# A minibinder for Pseudomonas syringae CheA

The starting design was a helical minibinder of 75 residues, set against a largely helical part of CheA, the chemotaxis sensor histidine kinase of the Pseudomonas syringae group. All structures and changes in binding described here were computed, not measured.

Target sequence: MSINLDQAQQTFIVEARELLQAMEESLLQLESEPGDQDAIGAVFRAAHTIKGSAGLFGLTPIVSFTHIVEDVLDRLREGSVSVDAGLIAVLLKSGDHMLELIDVVASRGQTLQPPALEREAALRQALQVYQAPGNAQPAERRKRRV

Starting design: MSKKKKKAKEKRREEREKRFARRLMGAALELLKEIKDPDESEKRLKAAEDFYKDVSDDDPELQKIWRAFKKAYKQ

In silico complex, binder last:
């Protein structure tokens, strides 16, 4: 009898979609008010909860990608990374991709298609810039005298 | 007045979040009982512990669920 498994995963799918909607709303708030600490906290908590929830159900592709997003958000929350338009754009696209990963779970037996795999690879690369030590500021900063 | 309305909205949101956490944890723990692979079972248990630590503050019902599961699961 597998009704229990289907219901459990459906619960995760519904909850994760709601968390992603809340995350998007908070990211848009940060776009207009970059110093909003409540919005920063809300974005981090949404990603953290999605990662933890996906882990409860053994959904490794979601955990793996969301971990990278969460690490950047943790640095944002700590002040090691600054809010800027580029970061917000990457985070919004990351939320869209997390939704793609959740939709794969909802589809039962589908896998990410090549365009989505390419999007994930590009997002991982873009997020990696914010994970490197000492790169909270661009390299050109040391060249600027003013 | 506006402050009172804001506080009531926040309390309702917190209650919703607690219900979600209980539902997610309950479903995940039931699935964990059926996992036969020891390595996967341990990974899922670790994830459940981490999730519990993040969401159990001020939720005695979730704490009771977790304690009962931990007792039964460890044999």
């Amino acid at each position: 009898m597998s009704i229990n498994l289907d219901q459990a995963q459906q619960t995760f799918i519904v909850e994760a979609r709601e968390l992603l909607q809340a995350m998007e709303e908070s990211l848009l708030q940060l776009e207009s008010e970059p110093g909003d600490q409540d919005a920063i906290g809300a974005v981090f908590r949404a990603a953290h909860t999605i990662k933890g929830s996906a882990g409860l159900f053994g959904l490794t592709p979601i955990v793996s990608f969301t971990h990278i997003v969460e690490d950047v958000l943790d640095r944002l929350r700590e002040g090691s990374v600054s809010v800027d338009a580029g970061l917000i754009a990457v985070l919004l696209k990351s939320g869209d991709h997390m939704l793609e990963l959740i939709d794969v779970v909802a589809s039962r037996g589908q896998t990410l298609q090549p365009p989505a795999l390419e999007r994930e690879a590009a997002l991982r690369q873009a997020l990696q810039v914010y994970q490197a030590p000492g790169n909270a500021q661009p390299a050109e900063r040391r060249k600027r005298r003013v | 007045m506006s402050k009172k309305k804001k506080k009531a909205k926040e309390k309702r949101r917190e209650e919703r979040e607690k219900r979600f956490a209980r539902r997610l944890m309950g479903a995940a723990l039931e699935l964990l009982k059926e996992i036969k692979d020891p390595d996967e079972s341990e990974k899922r248990l670790k994830a459940a512990e981490d999730f519990y630590k993040d969401v159990s503050d001020d939720d005695p019902e979730l704490q009771k669920i977790w304690r009962a599961f931990k007792k039964a699961y460890k044999q």

On the binder's first helix, Leu24, Ala27, Ala28 and Leu31 covered a patch formed by target Leu5, Ala8, Thr11, Phe12, Leu56 and Phe57, while Phe20 and Arg23 met target Glu15. On its second helix, Arg44, Ala47, Phe51 and Asp54 lay along the target's stretch from His48 to Gly58.

## Round 1: Phe20Tyr and Leu24Tyr

With Phe20Tyr and Leu24Tyr, predicted affinity stayed about where it was. In the first helix, Tyr20 traded target Glu18 for Thr11, and Tyr24 added hydrogen bonds to target Glu15 and the Thr11 backbone. However, the binder shifted and Ala27, Ala28 and Arg44 each lost an interaction, perhaps cancelling the gain. The starting design remained the running best.

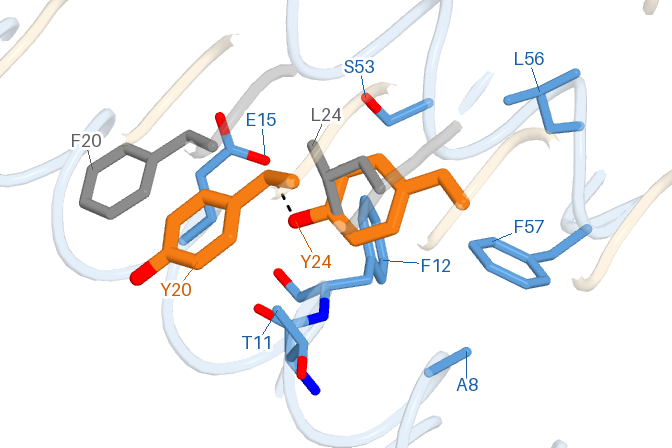
Phe20Tyr and Leu24Tyr near target Thr11, Phe12 and Glu15, with old side chains gray, new ones orange and target residues blue. These views use one predicted model apiece and draw its polar contacts as dashes; some don't hold up in repeat predictions, and the text doesn't count them.

## Round 2: Ala28Gly

Ala28Gly gave a better binder in the prediction. The first-helix alanine had rested on target Leu56 and Phe57, which glycine only grazed. Elsewhere, binder Glu17 gained contact with target Arg45, while Leu24 and Phe51 each lost a contact. Removing the methyl group may have let the helix settle more comfortably. Gly28 was carried forward.

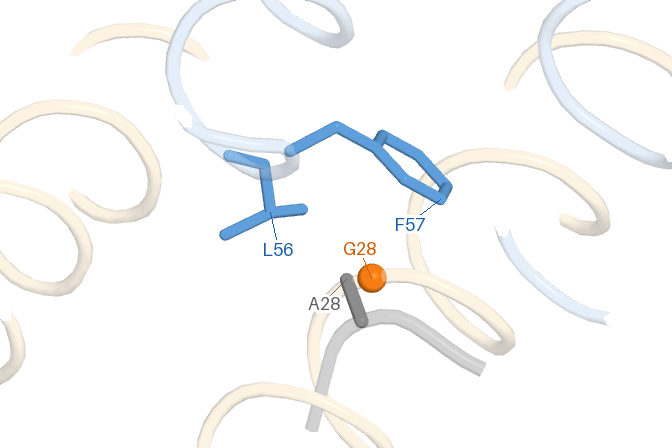
Ala28Gly beside target Leu56 and Phe57.

## Round 3: Glu17Tyr and Gln63Leu

Were the binder to take on Glu17Tyr and Gln63Leu, little change in binding would be expected. Tyr17 gave up the salt bridge to target Arg45 but reached Leu19 and Ala46 and hydrogen-bonded to the Ala42 backbone. Binder Glu14 paired with Arg45 instead, possibly compensating. Position 63, in the third helix, had no lasting contact either way. Neither mutation was kept.

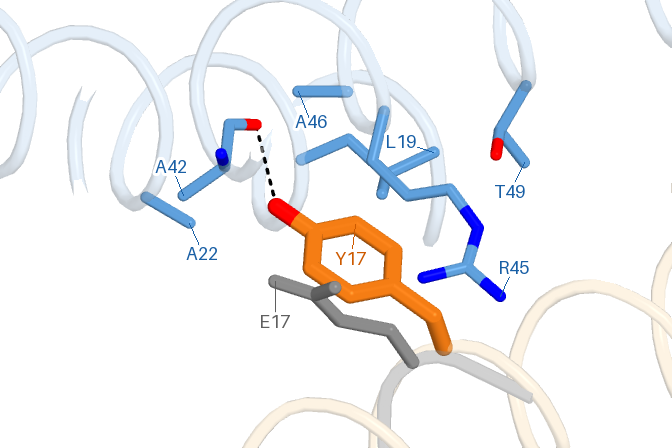
Glu17Tyr among target Leu19, Ala42, Arg45 and Ala46.

## Round 4: Leu31Val and Leu32Gln

With Leu31Val and Leu32Gln, modelled affinity fell. Val31 still touched target Leu5 and Phe57, and neighbouring position 32 stayed off the target. A shorter, branched valine may fit the patch or the helix less well, but the pair left the cause unresolved. Both were dropped.

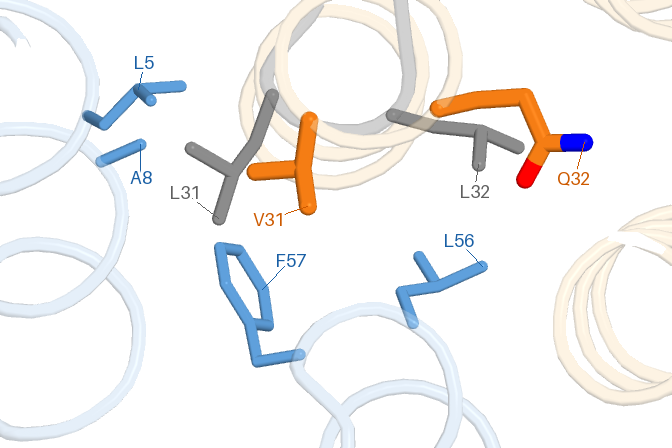
Leu31Val and Leu32Gln near target Leu5, Ala8 and Phe57.

## Round 5: Leu29Ser

Leu29Ser made a far worse binder by prediction. The leucine had only brushed target Leu56, yet with serine the complex could not be placed reliably. Leu29 may therefore support the binder's own fold, a job poorly suited to a small polar side chain. It was retained.

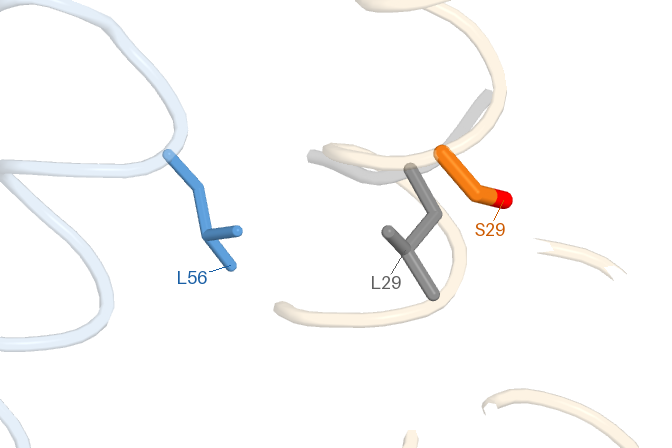
Leu29Ser near target Leu56.

## Round 6: Glu17Ile

Were the binder to adopt Glu17Ile, the predicted result would be a loss of binding. Isoleucine touched target Leu19 and Arg45 but could not form glutamate's salt bridge. Unlike tyrosine, it brought no hydrogen bond or substitute charge pair, which may explain the difference. Glu17 stayed.

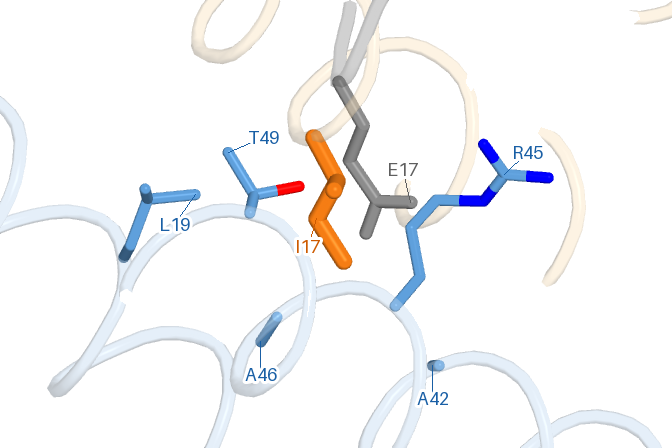
Glu17Ile beside target Leu19 and Arg45.

## Round 7: Ala21Met

With Ala21Met, computed affinity fell steeply. The first-helix alanine had no persistent target contact. Methionine just reached target Thr49, and binder Ala27 lost target Thr11. The long side chain may have crowded its surroundings, though these small changes hardly explain so large a drop. It was discarded.

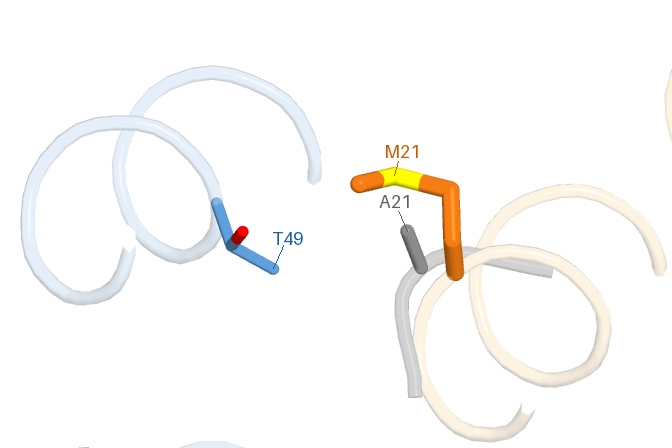
Ala21Met near target Thr49.

## Round 8: Lys18Met

Lys18Met yielded a worse predicted binder. The mutation removed a positive charge from the first helix, but neither side chain engaged the target consistently, so the contacts offer no explanation. The running best was unchanged.

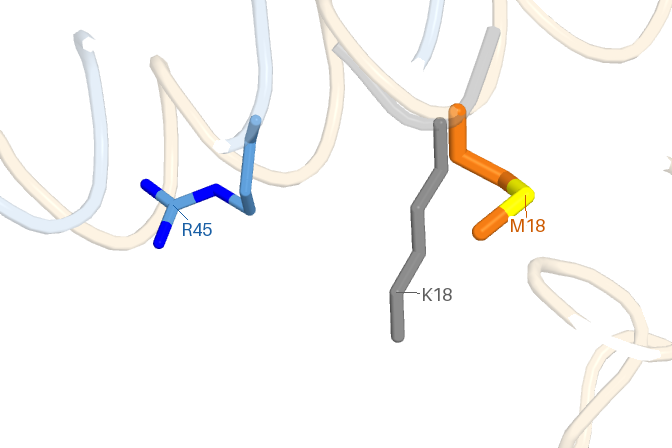
Lys18Met with target Arg45.

## Round 9: Phe51Val

Were the binder to carry Phe51Val, a large loss of binding would be expected. The second-helix ring had covered target Thr49 and Gly52, whereas valine reached only Gly52. New interactions from binder Lys6, Arg44 and Phe69 did not offset the change. The smaller side chain may have left a gap in this particular design, and it was not kept.

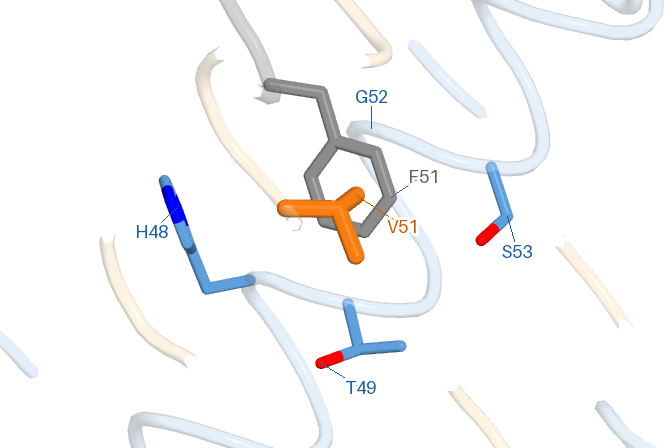
Phe51Val facing target Thr49 and Gly52.

## Round 10: Glu14Trp and Arg44Leu

With Glu14Trp and Arg44Leu, predicted affinity declined. Trp14 made only glancing contact with target Arg45, where glutamate had made no steady one. In the second helix, Arg44 had lain against target Phe57 and Gly58, while leucine met Leu56 instead. Losing arginine's reach is a plausible cause, though it was not tested alone. Both were set aside.

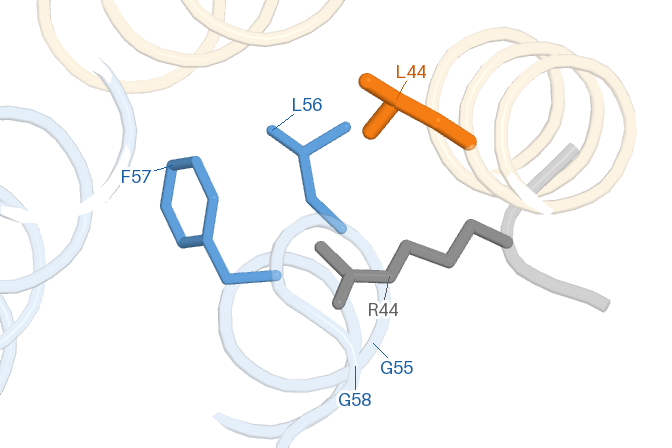
Arg44Leu near target Leu56, Phe57 and Gly58.

## Round 11: Ala48Trp

Ala48Trp produced a much worse modelled binder. The second-helix alanine had sat against target Leu56. Tryptophan also reached Ser53, but the binder moved, and its Leu24 lost target Phe12, Glu15 and Ser53 while gaining Thr11. The bulky ring probably pushed the first helix out of place. Ala48 stayed.

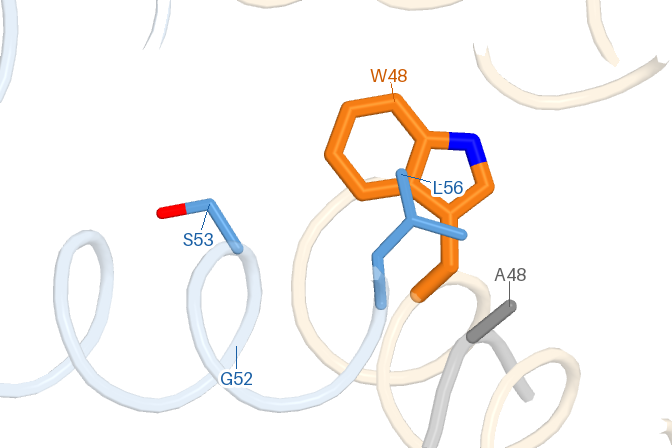
Ala48Trp against target Ser53 and Leu56.

## Round 12: Phe20Arg and Asp50Glu

Were the binder to take on Phe20Arg and Asp50Glu, binding would be predicted to improve. Arg20 kept phenylalanine's contacts with target Glu15 and Leu19 and added salt bridges to Glu15 and Glu18. Arginine's long stem and charged tip suit such a mixed greasy and acidic surface. Position 50 had no steady contact before or after, which points to Arg20 without proving it responsible. Both joined the running best.

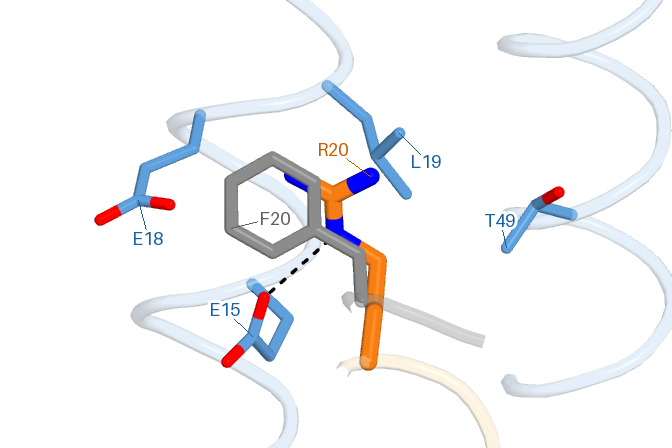
Phe20Arg beside target Glu15, Glu18 and Leu19.

## Round 13: Glu30Ile and Ala47Val

With Glu30Ile and Ala47Val, computed affinity held roughly level. Glu30 had skimmed target Leu5 and Ala8, and isoleucine settled on Ala8. Val47 met target Gly55 just as alanine had, while binder Lys43 lost its hydrogen bond to target Thr60. The extra hydrophobic bulk brought no evident benefit and was not kept.

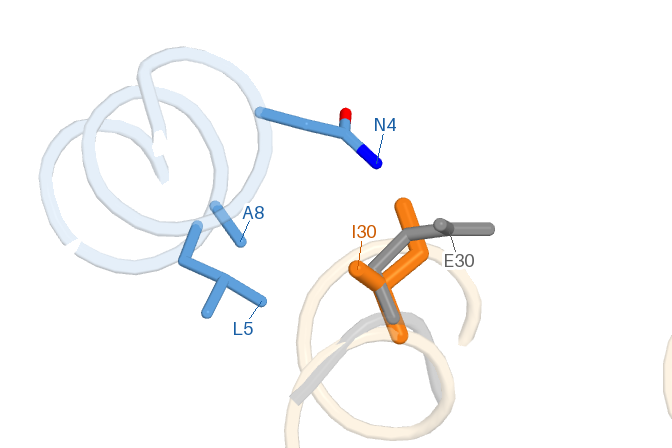
Glu30Ile near target Leu5 and Ala8.

## Round 14: Arg23Asn and Phe51Asn

Arg23Asn with Phe51Asn gave a worse binder in the prediction. Asn23 reduced a salt bridge with target Glu15 to a hydrogen bond. Asn51 kept target Gly52 but lost Ser53 and Leu56, and binder Lys43 and Asp54 lost interactions too. Either shorter, neutral side chain could have been responsible. Neither went forward.

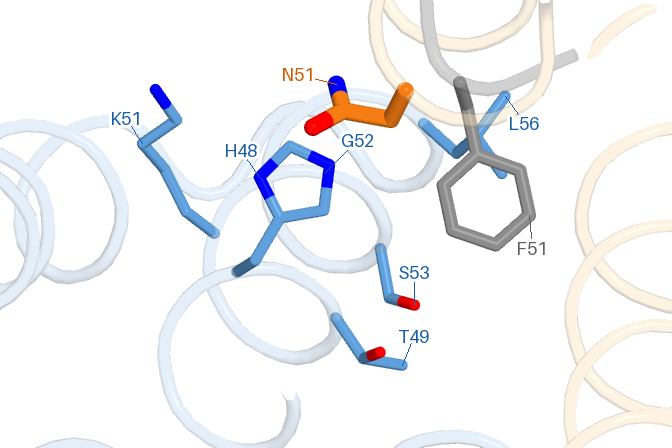
Phe51Asn facing target Gly52, Ser53 and Leu56.

## Round 15: Glu17Gln and Glu30Leu

Were the binder to adopt Glu17Gln and Glu30Leu, modelled binding would be about the same. Gln17 lost the salt bridge and scarcely met target Arg45, while Leu30 left the fringe of target Leu5 and Ala8 for Asn4. The bridge thus seemed dispensable here, unless Leu30 compensated for it. The running best stood.

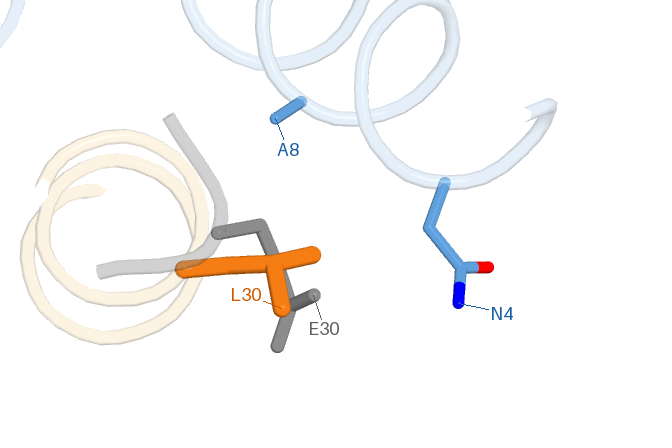
Glu30Leu near target Asn4 and Ala8.

## Round 16: Ala21Asp and Phe51Val

With Ala21Asp and Phe51Val, predicted affinity rose. Asp21 lightly touched target Thr49, where alanine had no steady contact. Val51 kept only target Gly52, giving up Ser53 and Leu56. The contacts do not explain the gain. Valine had fared badly in round 9, so its effect apparently depended on context, whether Asp21 or the Arg20 and Glu50 acquired since. Both mutations were carried forward.

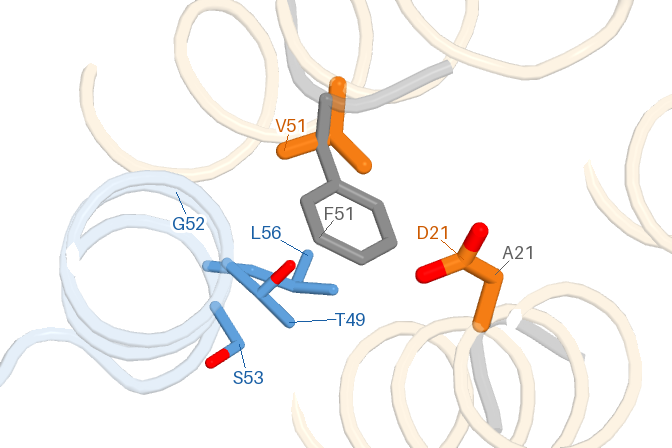
Ala21Asp and Phe51Val near target Thr49, Gly52, Ser53 and Leu56.

## Round 17: Leu31Val

Leu31Val made a far worse predicted binder. Leucine had spanned target Leu5, Ala8 and Phe57, but valine missed Ala8. Binder Lys43 and Asp54 also lost interactions, despite gains at Arg44 and Glu50. Together with round 4, this suggests that the patch favors leucine's longer shape. Leu31 was retained.

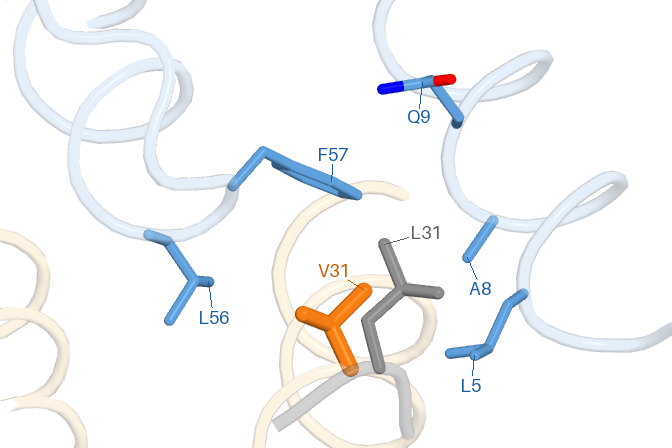
Leu31Val among target Leu5, Ala8 and Phe57.

## What the target favors

The best design overall came from round 16 and carried Phe20Arg, Ala21Asp, Ala28Gly, Asp50Glu and Phe51Val. It was predicted to bind far better than the start, with a confidently modelled interface.

Final design: MSKKKKKAKEKRREEREKRRDRRLMGAGLELLKEIKDPDESEKRLKAAEEVYKDVSDDDPELQKIWRAFKKAYKQ

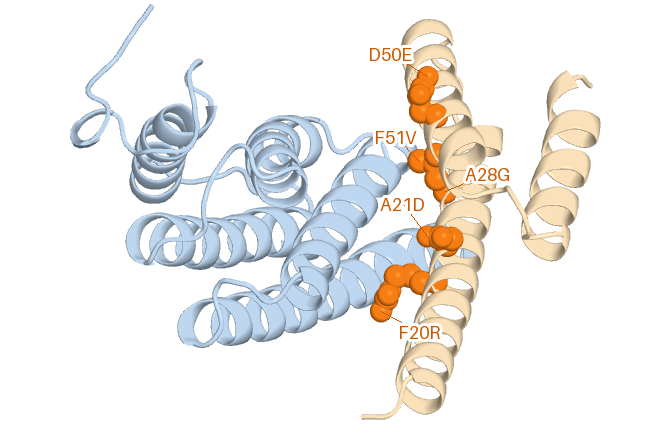
The whole final complex, with the target pale blue, the binder pale orange and side chains that differ from the start as orange spheres.

The predictions favor a hydrophobic first-helix face, with binder Leu24, Ala27 and Leu31 covering target Leu5, Ala8, Phe12 and Phe57, and glycine rather than alanine at 28. Beside it, they favor long, positive side chains at binder 20 and 23, where arginines met target Glu15 and, from position 20, Glu18. Binder Glu17 paired with target Arg45, although tyrosine and glutamine were tolerated alongside other mutations.

On the second helix, the favored arrangement had Lys43 at target Thr60, Arg44 at Phe57 and Gly58, a small residue at 47 over Gly55, and Asp54 at His48. Binder positions 21 and 51 are best judged together, since Val51 was favored only in a design that also had Asp21, Arg20 and Glu50.

The predictions argue against shortening binder Leu31, adding bulk as in Ala21Met or Ala48Trp, and placing isoleucine at 17. They also disfavor Leu29Ser and Lys18Met, although those residues had little or no contact with the target.